Designing a nanobody against a Rhodospirillales DUF1476 domain-containing protein

Target sequence: MEDDHKKSGKKVLEERKRAFEAKYQQDEEIKFKTRNRANRLLGLWLAGKFGFGEAQTQAYAKDMIETGFADPEGAGVIAKALGDLATHGQNMSEHGLKREMERLTAIASEQIITEMLGDNA

Starting nanobody (VHH): EVQLQESGGGLVQAGGSLRLSCAASGSISDYLNVGWYRQAPGKQREVVAVISLKGRTLYVDSVKGRFTISRDNAKNTVYLQMNSLKPEDTAVYYCNVDNWEDLGLSEWGKGTLVTVSS

The site is mostly helical. The nanobody's CDR2 sits on target Glu66 and Phe69, while CDR3 meets the target's basic Lys33, Arg37 and Arg40. CDR1 touches target Lys62 and Ile65, and the framework gathers around target Glu29. Numbering is sequential along each chain.

All structures here are computed, and every statement about binding is a prediction from a modeled interface, not a measurement. Each mutant is made from and compared with the reference, meaning the best design so far.

1. The Ile51Val, Ser52Asp and Leu58Ile mutant is predicted to bind far less strongly than the reference. Binder Ser52 hydrogen-bonds to target Glu66 and Leu58 rests on target Phe69 and Ala70, while Ile51 is marginal. The mutant has no reliable pose. Aspartate beside a glutamate suggests repulsion, but that change isn't isolated.

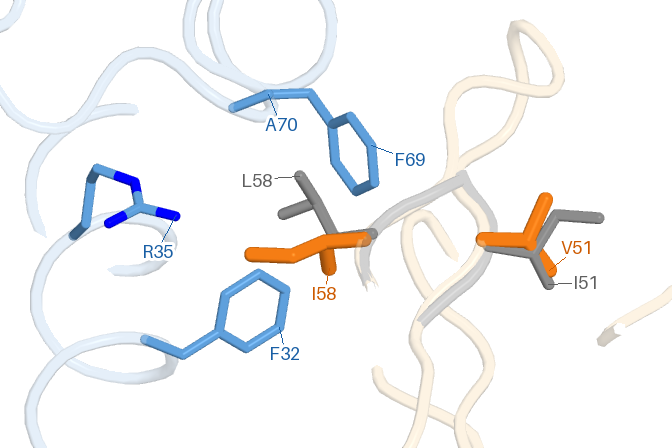
Leu58Ile and Ile51Val on the reference pose near target Phe69 and Ala70, with old side chains gray, new ones orange and target residues blue. Only one of the repeated predictions is pictured each time, with dashes for its possible hydrogen bonds; a bond that most other predictions lack is treated as absent in the text.

2. Ser52Asn with Leu103Tyr greatly weakens predicted binding. Larger side chains replace the serine at target Glu66 and the leucine against target Arg40. Crowding is plausible, though there is no trustworthy pose in which to check.

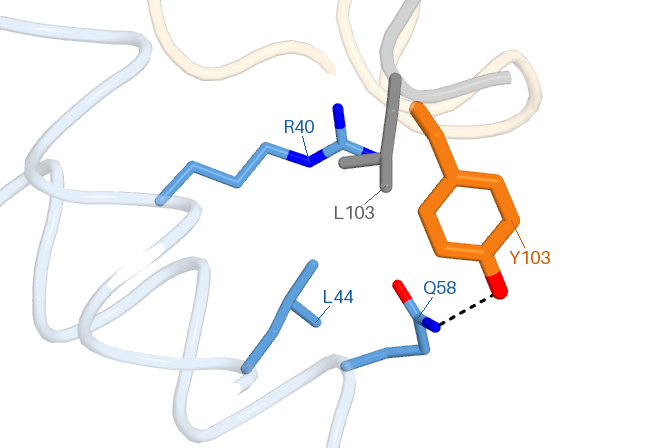
Leu103Tyr with target Arg40, Leu44 and Gln58.

3. For Ser52Asn, Asn96His and Leu103Arg, predicted binding is far lower, and the placement is uncertain. In the reference, binder Asn96 hydrogen-bonds to target Lys33. Losing that bond could hurt, as could bringing an arginine toward target Arg40. Ser52Asn recurs, which makes it a suspect too.

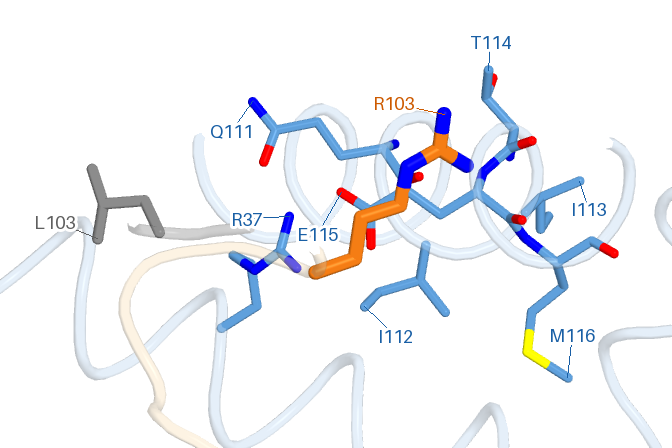
Leu103Arg on the reference pose near target Arg37 and Glu115.

4. The Leu53Phe mutant is expected to bind about as strongly as the reference, and isn't kept. Both side chains only graze target Glu66, so the ring apparently finds little to use. Binder Asn33 loses its hydrogen bond to target Asn36 at no evident cost.

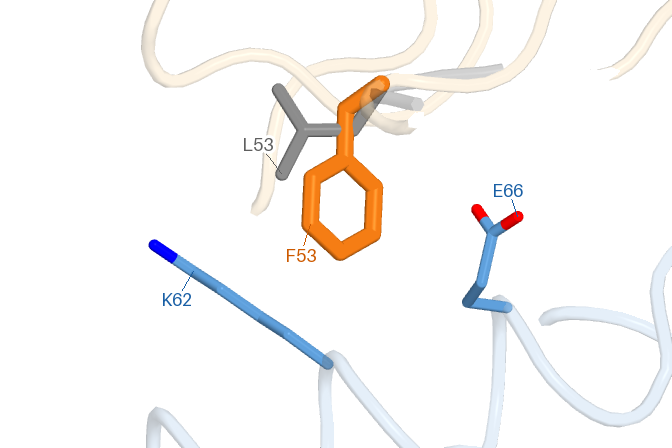
Leu53Phe with target Lys62 and Glu66.

5. Asp102Thr strengthens predicted binding and becomes the reference. Neither residue makes a steady target contact. Elsewhere, binder Asp30 and Asp98 gain salt bridges to target Lys62 and Arg37 respectively, and target Lys33 trades a hydrogen bond with binder Ser106 for packing against Leu105. The benefit looks indirect, perhaps through how CDR3 settles.

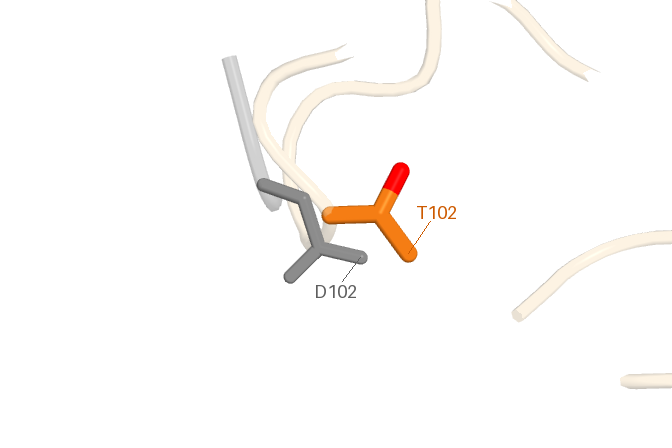
Asp102Thr, with no target residue close enough to draw.

6. For Leu53Asp with Leu58Ser, computed binding is far lower, with no dependable pose. In the reference, Leu53 lies against target Lys62 and Leu58 against target Phe69 and Ala70. Both replacements are polar, so lost hydrophobic packing is a reasonable guess.

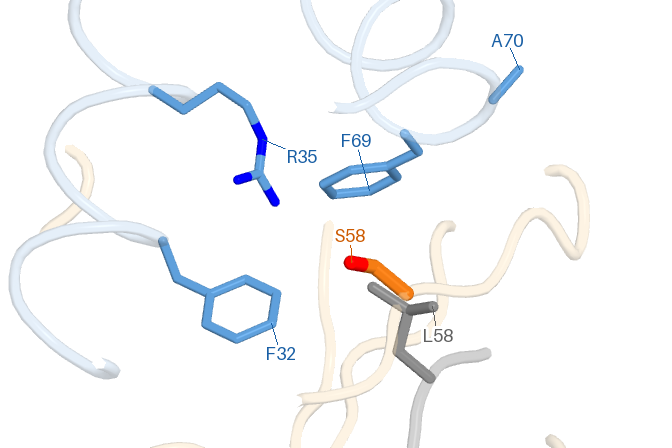
Leu58Ser with target Phe32, Phe69 and Ala70.

7. The Lys54Arg, Arg56Val and Trp100Ile mutant is predicted to bind much less strongly than the reference, and can't be placed confidently. Binder Lys54 and Arg56 normally form salt bridges with target Asp63 and Glu66 respectively, and Trp100 spans target Arg40, Gln58, Ala61 and Lys62. Isoleucine probably can't cover that much surface, though any of the changes may contribute.

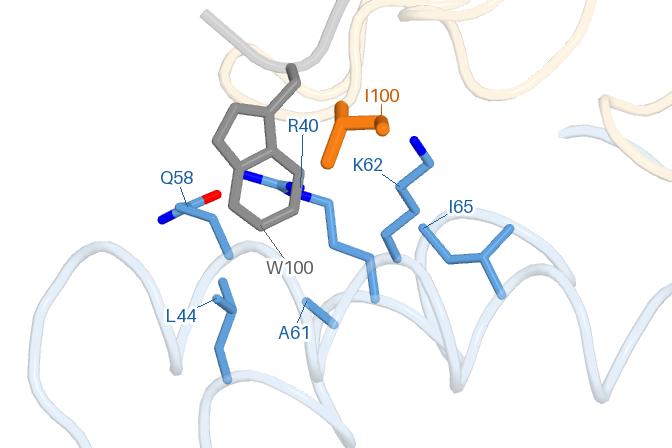
Trp100Ile among target Arg40, Gln58, Ala61 and Lys62.

8. Arg56His with Thr57Leu sharply weakens modeled binding and leaves the pose unresolved. Binder Arg56 holds both the side chain and backbone of target Glu66 and leans on Phe69, which binder Thr57 only brushes. A shorter, mostly neutral histidine may be unable to do the same.

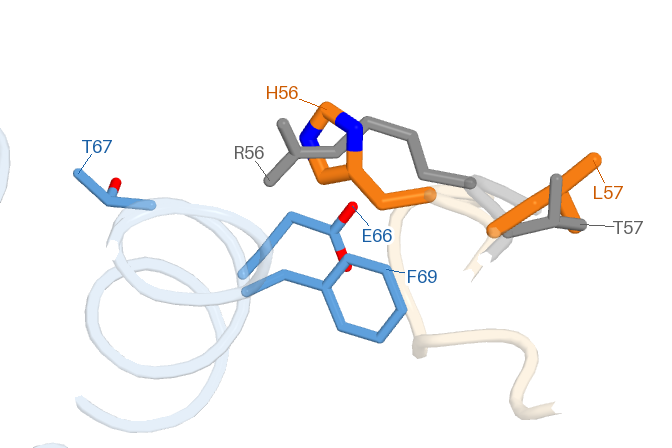
Arg56His and Thr57Leu on the reference pose near target Glu66 and Phe69.

9. For Lys54Tyr with Arg56His, predicted binding is much lower. No convincing pose emerges, but the changes remove the positive charges paired with target Asp63 and Glu66, presumably leaving that acidic patch poorly matched.

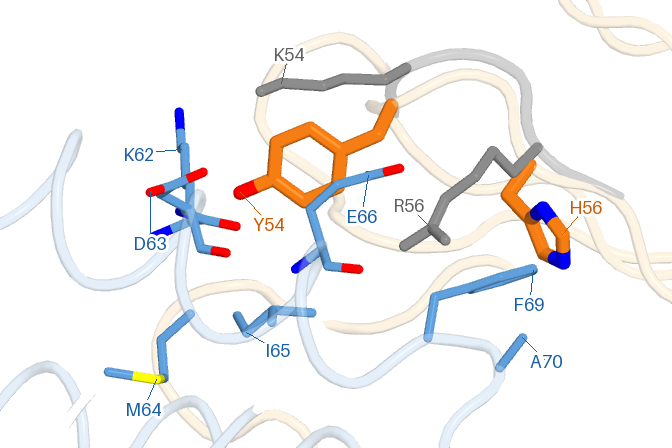
Lys54Tyr and Arg56His on the reference pose near target Asp63, Glu66 and Phe69.

10. The Leu32Phe, Arg56Val and Leu58Tyr mutant is predicted to bind more strongly than the reference, and replaces it. The pose shifts. Binder Phe32 keeps leucine's contacts with target Lys62 and Ile65 and adds Glu66. Val56 gives up arginine's polar bonds but sits against target Glu66 and Phe69. Tyr58 keeps target Phe69, leaves Ala70 and reaches target Phe32 and Pro72. Framework Gln44 and Val47 also engage, while binder Asp30 and Asn33 lose contacts. Broader packing seems to outweigh the losses, although no single change can take the credit.

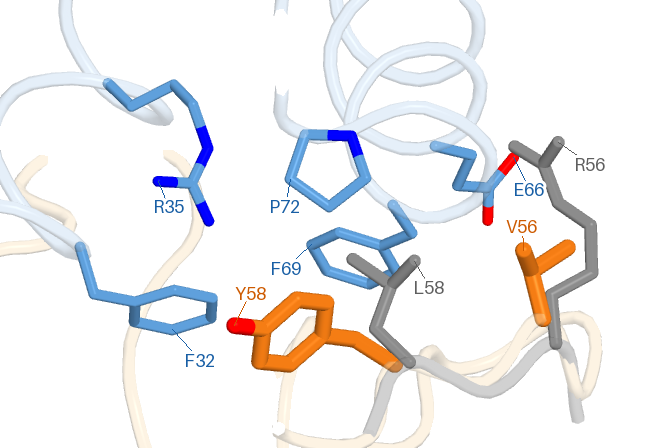
Leu58Tyr and Arg56Val near target Phe32, Glu66, Phe69 and Pro72, with the old binder laid onto the new pose.

11. Glu101Lys with Leu103Tyr greatly weakens computed binding. Binder position 101 loses its backbone hydrogen bond to target Arg40, and Trp100 loses touch with target Ala61. Yet Tyr103 keeps target Arg40 and adds Arg37, and target Lys33 gains polar partners, so the contacts alone don't explain the drop. Lysine may be unwelcome near this basic surface.

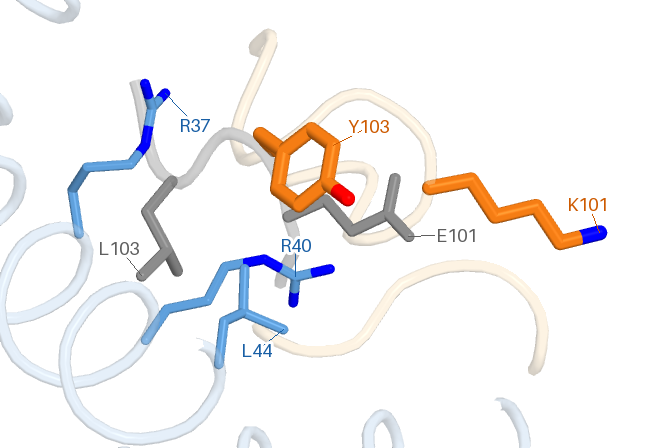
Leu103Tyr and Glu101Lys near target Arg37 and Arg40, with the old binder laid onto the new pose.

12. For Ser52Thr with Leu103Ile, predicted binding is roughly steady, and the reference stays. Threonine retains a hydroxyl and the hydrogen bond to target Glu66, and adds contact with Phe69. Binder Ile103 loses leucine's packing against target Arg40. The effects may be small, or may cancel.

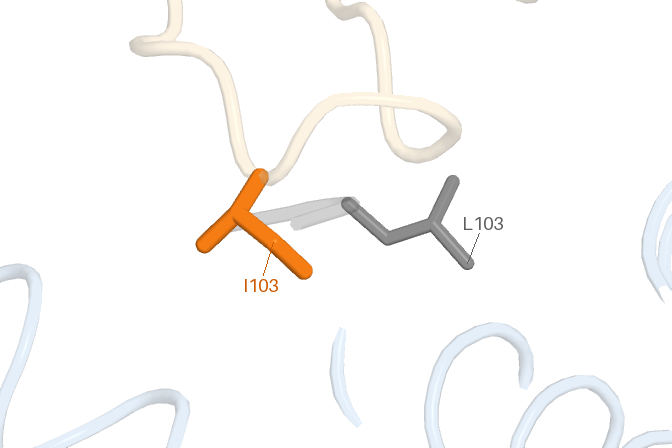
Leu103Ile, with the old binder laid onto the new pose and no target residue near enough to draw.

13. The Val56Tyr and Tyr58Arg mutant is expected to bind far less strongly than the reference. Tyr56 keeps target Phe69 but swaps Glu66 for Ala70. Arg58 keeps target Pro72, loses both phenylalanines and comes close to target Arg35. Binder Phe32 sheds contacts too. Repulsion between the arginines and lost aromatic packing are likely causes.

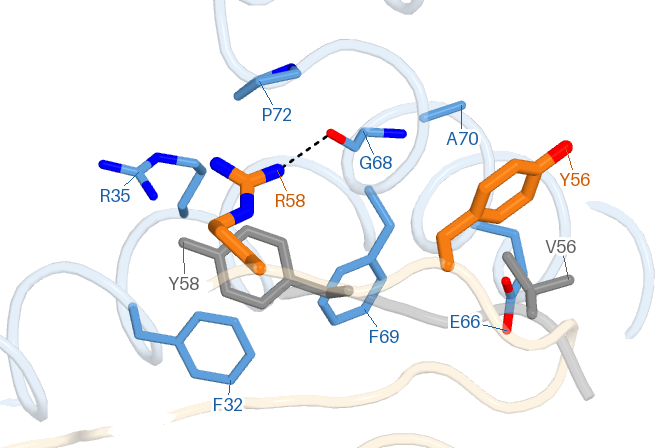
Tyr58Arg and Val56Tyr with target Arg35, Phe69 and Pro72.

14. Combining Lys54Arg, Val56Tyr and Tyr58Arg severely weakens predicted binding, with no reliable pose. Binder position 54, which pairs with target Asp63 and Glu66 in the reference, stays positive. The other two changes already fare badly without it and probably account for the result.

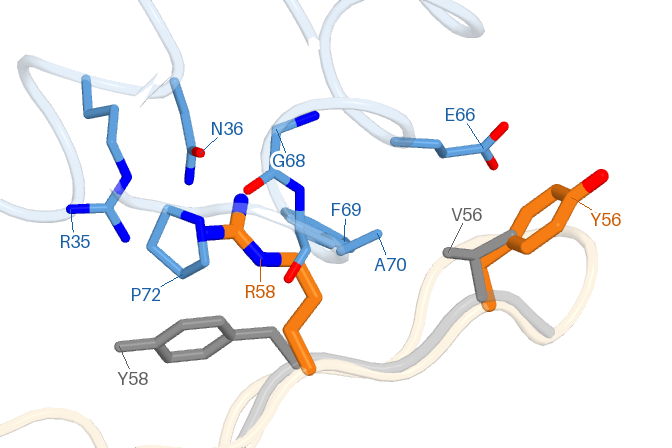
Tyr58Arg and Val56Tyr on the reference pose near target Arg35, Glu66 and Phe69.

15. For Leu53Gln with Lys54Arg, predicted binding is higher, and this becomes the reference. Where Leu53 has no steady contact, Gln53 hydrogen-bonds to target Lys62. Arg54 preserves the salt bridges to target Asp63 and Glu66, and binder Asp98 gains one to target Lys33. A better polar match may explain the gain, but neither change is tested alone.

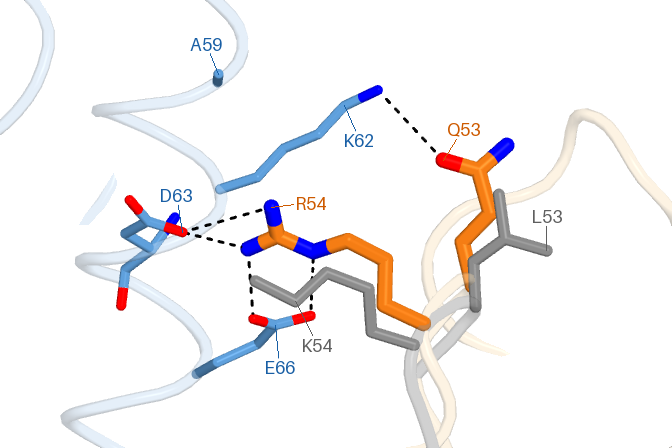
Lys54Arg and Leu53Gln with target Lys62, Asp63 and Glu66.

16. The Arg54Asn and Asp98Trp mutant is computed to bind much less strongly than the reference, and its placement is uncertain. Neutral residues replace the salt-bridge partners of target Asp63, Glu66 and Lys33. Lost charge pairing probably matters, and tryptophan's bulk may too.

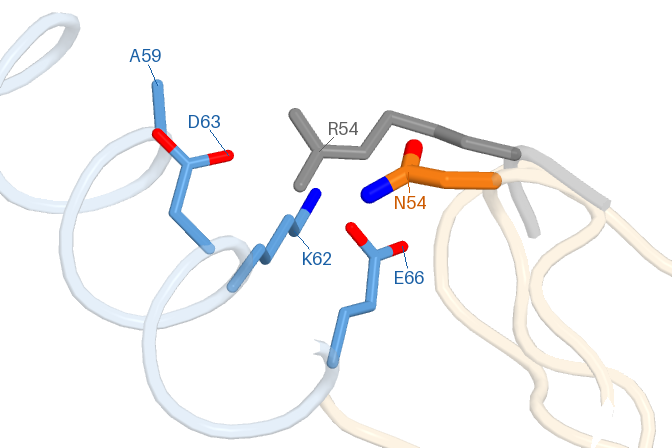
Arg54Asn on the reference pose near target Asp63 and Glu66.

17. Ser29Glu with Thr57Ile leaves predicted binding essentially unchanged, and isn't kept. Before and after, binder position 29 has no steady contact and position 57 just skims target Phe69, so both appear peripheral.

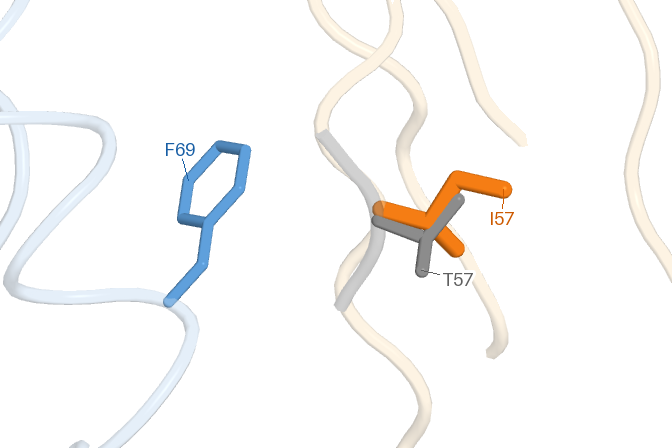
Thr57Ile beside target Phe69.

The best design overall is mutant 15, carrying Leu32Phe, Leu53Gln, Lys54Arg, Arg56Val, Leu58Tyr and Asp102Thr. Its interface is modeled with confidence, and it is predicted to bind far better than the starting nanobody.

Final sequence: EVQLQESGGGLVQAGGSLRLSCAASGSISDYFNVGWYRQAPGKQREVVAVISQRGVTYYVDSVKGRFTISRDNAKNTVYLQMNSLKPEDTAVYYCNVDNWETLGLSEWGKGTLVTVSS

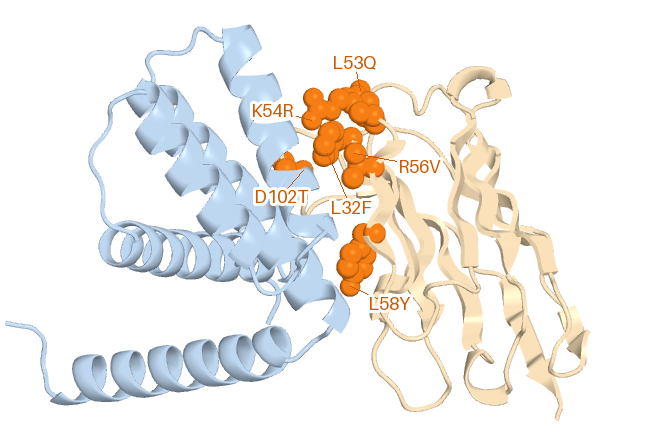
The final complex, with the target pale blue, the binder pale orange and side chains that differ from the start as orange spheres.

In CDR2, the predictions favor a small hydroxyl residue at 52 for target Glu66, glutamine at 53 for target Lys62, and a positive residue at 54 for target Asp63 and Glu66. They also favor binder Phe32, Val56 and Tyr58 as a set, covering the target helix from Lys62 to Phe69 and reaching target Phe32 and Pro72.

In CDR3, the favored design keeps acidic Asp98 opposite target Lys33, the broad Trp100 ring between target Arg40 and Ile65, and aliphatic Leu103 against target Arg40. Threonine over aspartate at 102 is the only gain traced to a single change. Framework Tyr37, Arg45 and Trp108 surround target Glu29 but are never varied.

The predictions argue against aspartate or asparagine at binder position 52, neutral residues at 54 or 98, histidine at 56, serine at 58, shrinking Trp100, tyrosine at 103, and new positive charge near target Arg35 or Arg40. These warnings all come from combined changes, so treat each as tentative. Arg56Val, which appears in both a large predicted loss and a gain, shows how much the accompanying changes matter.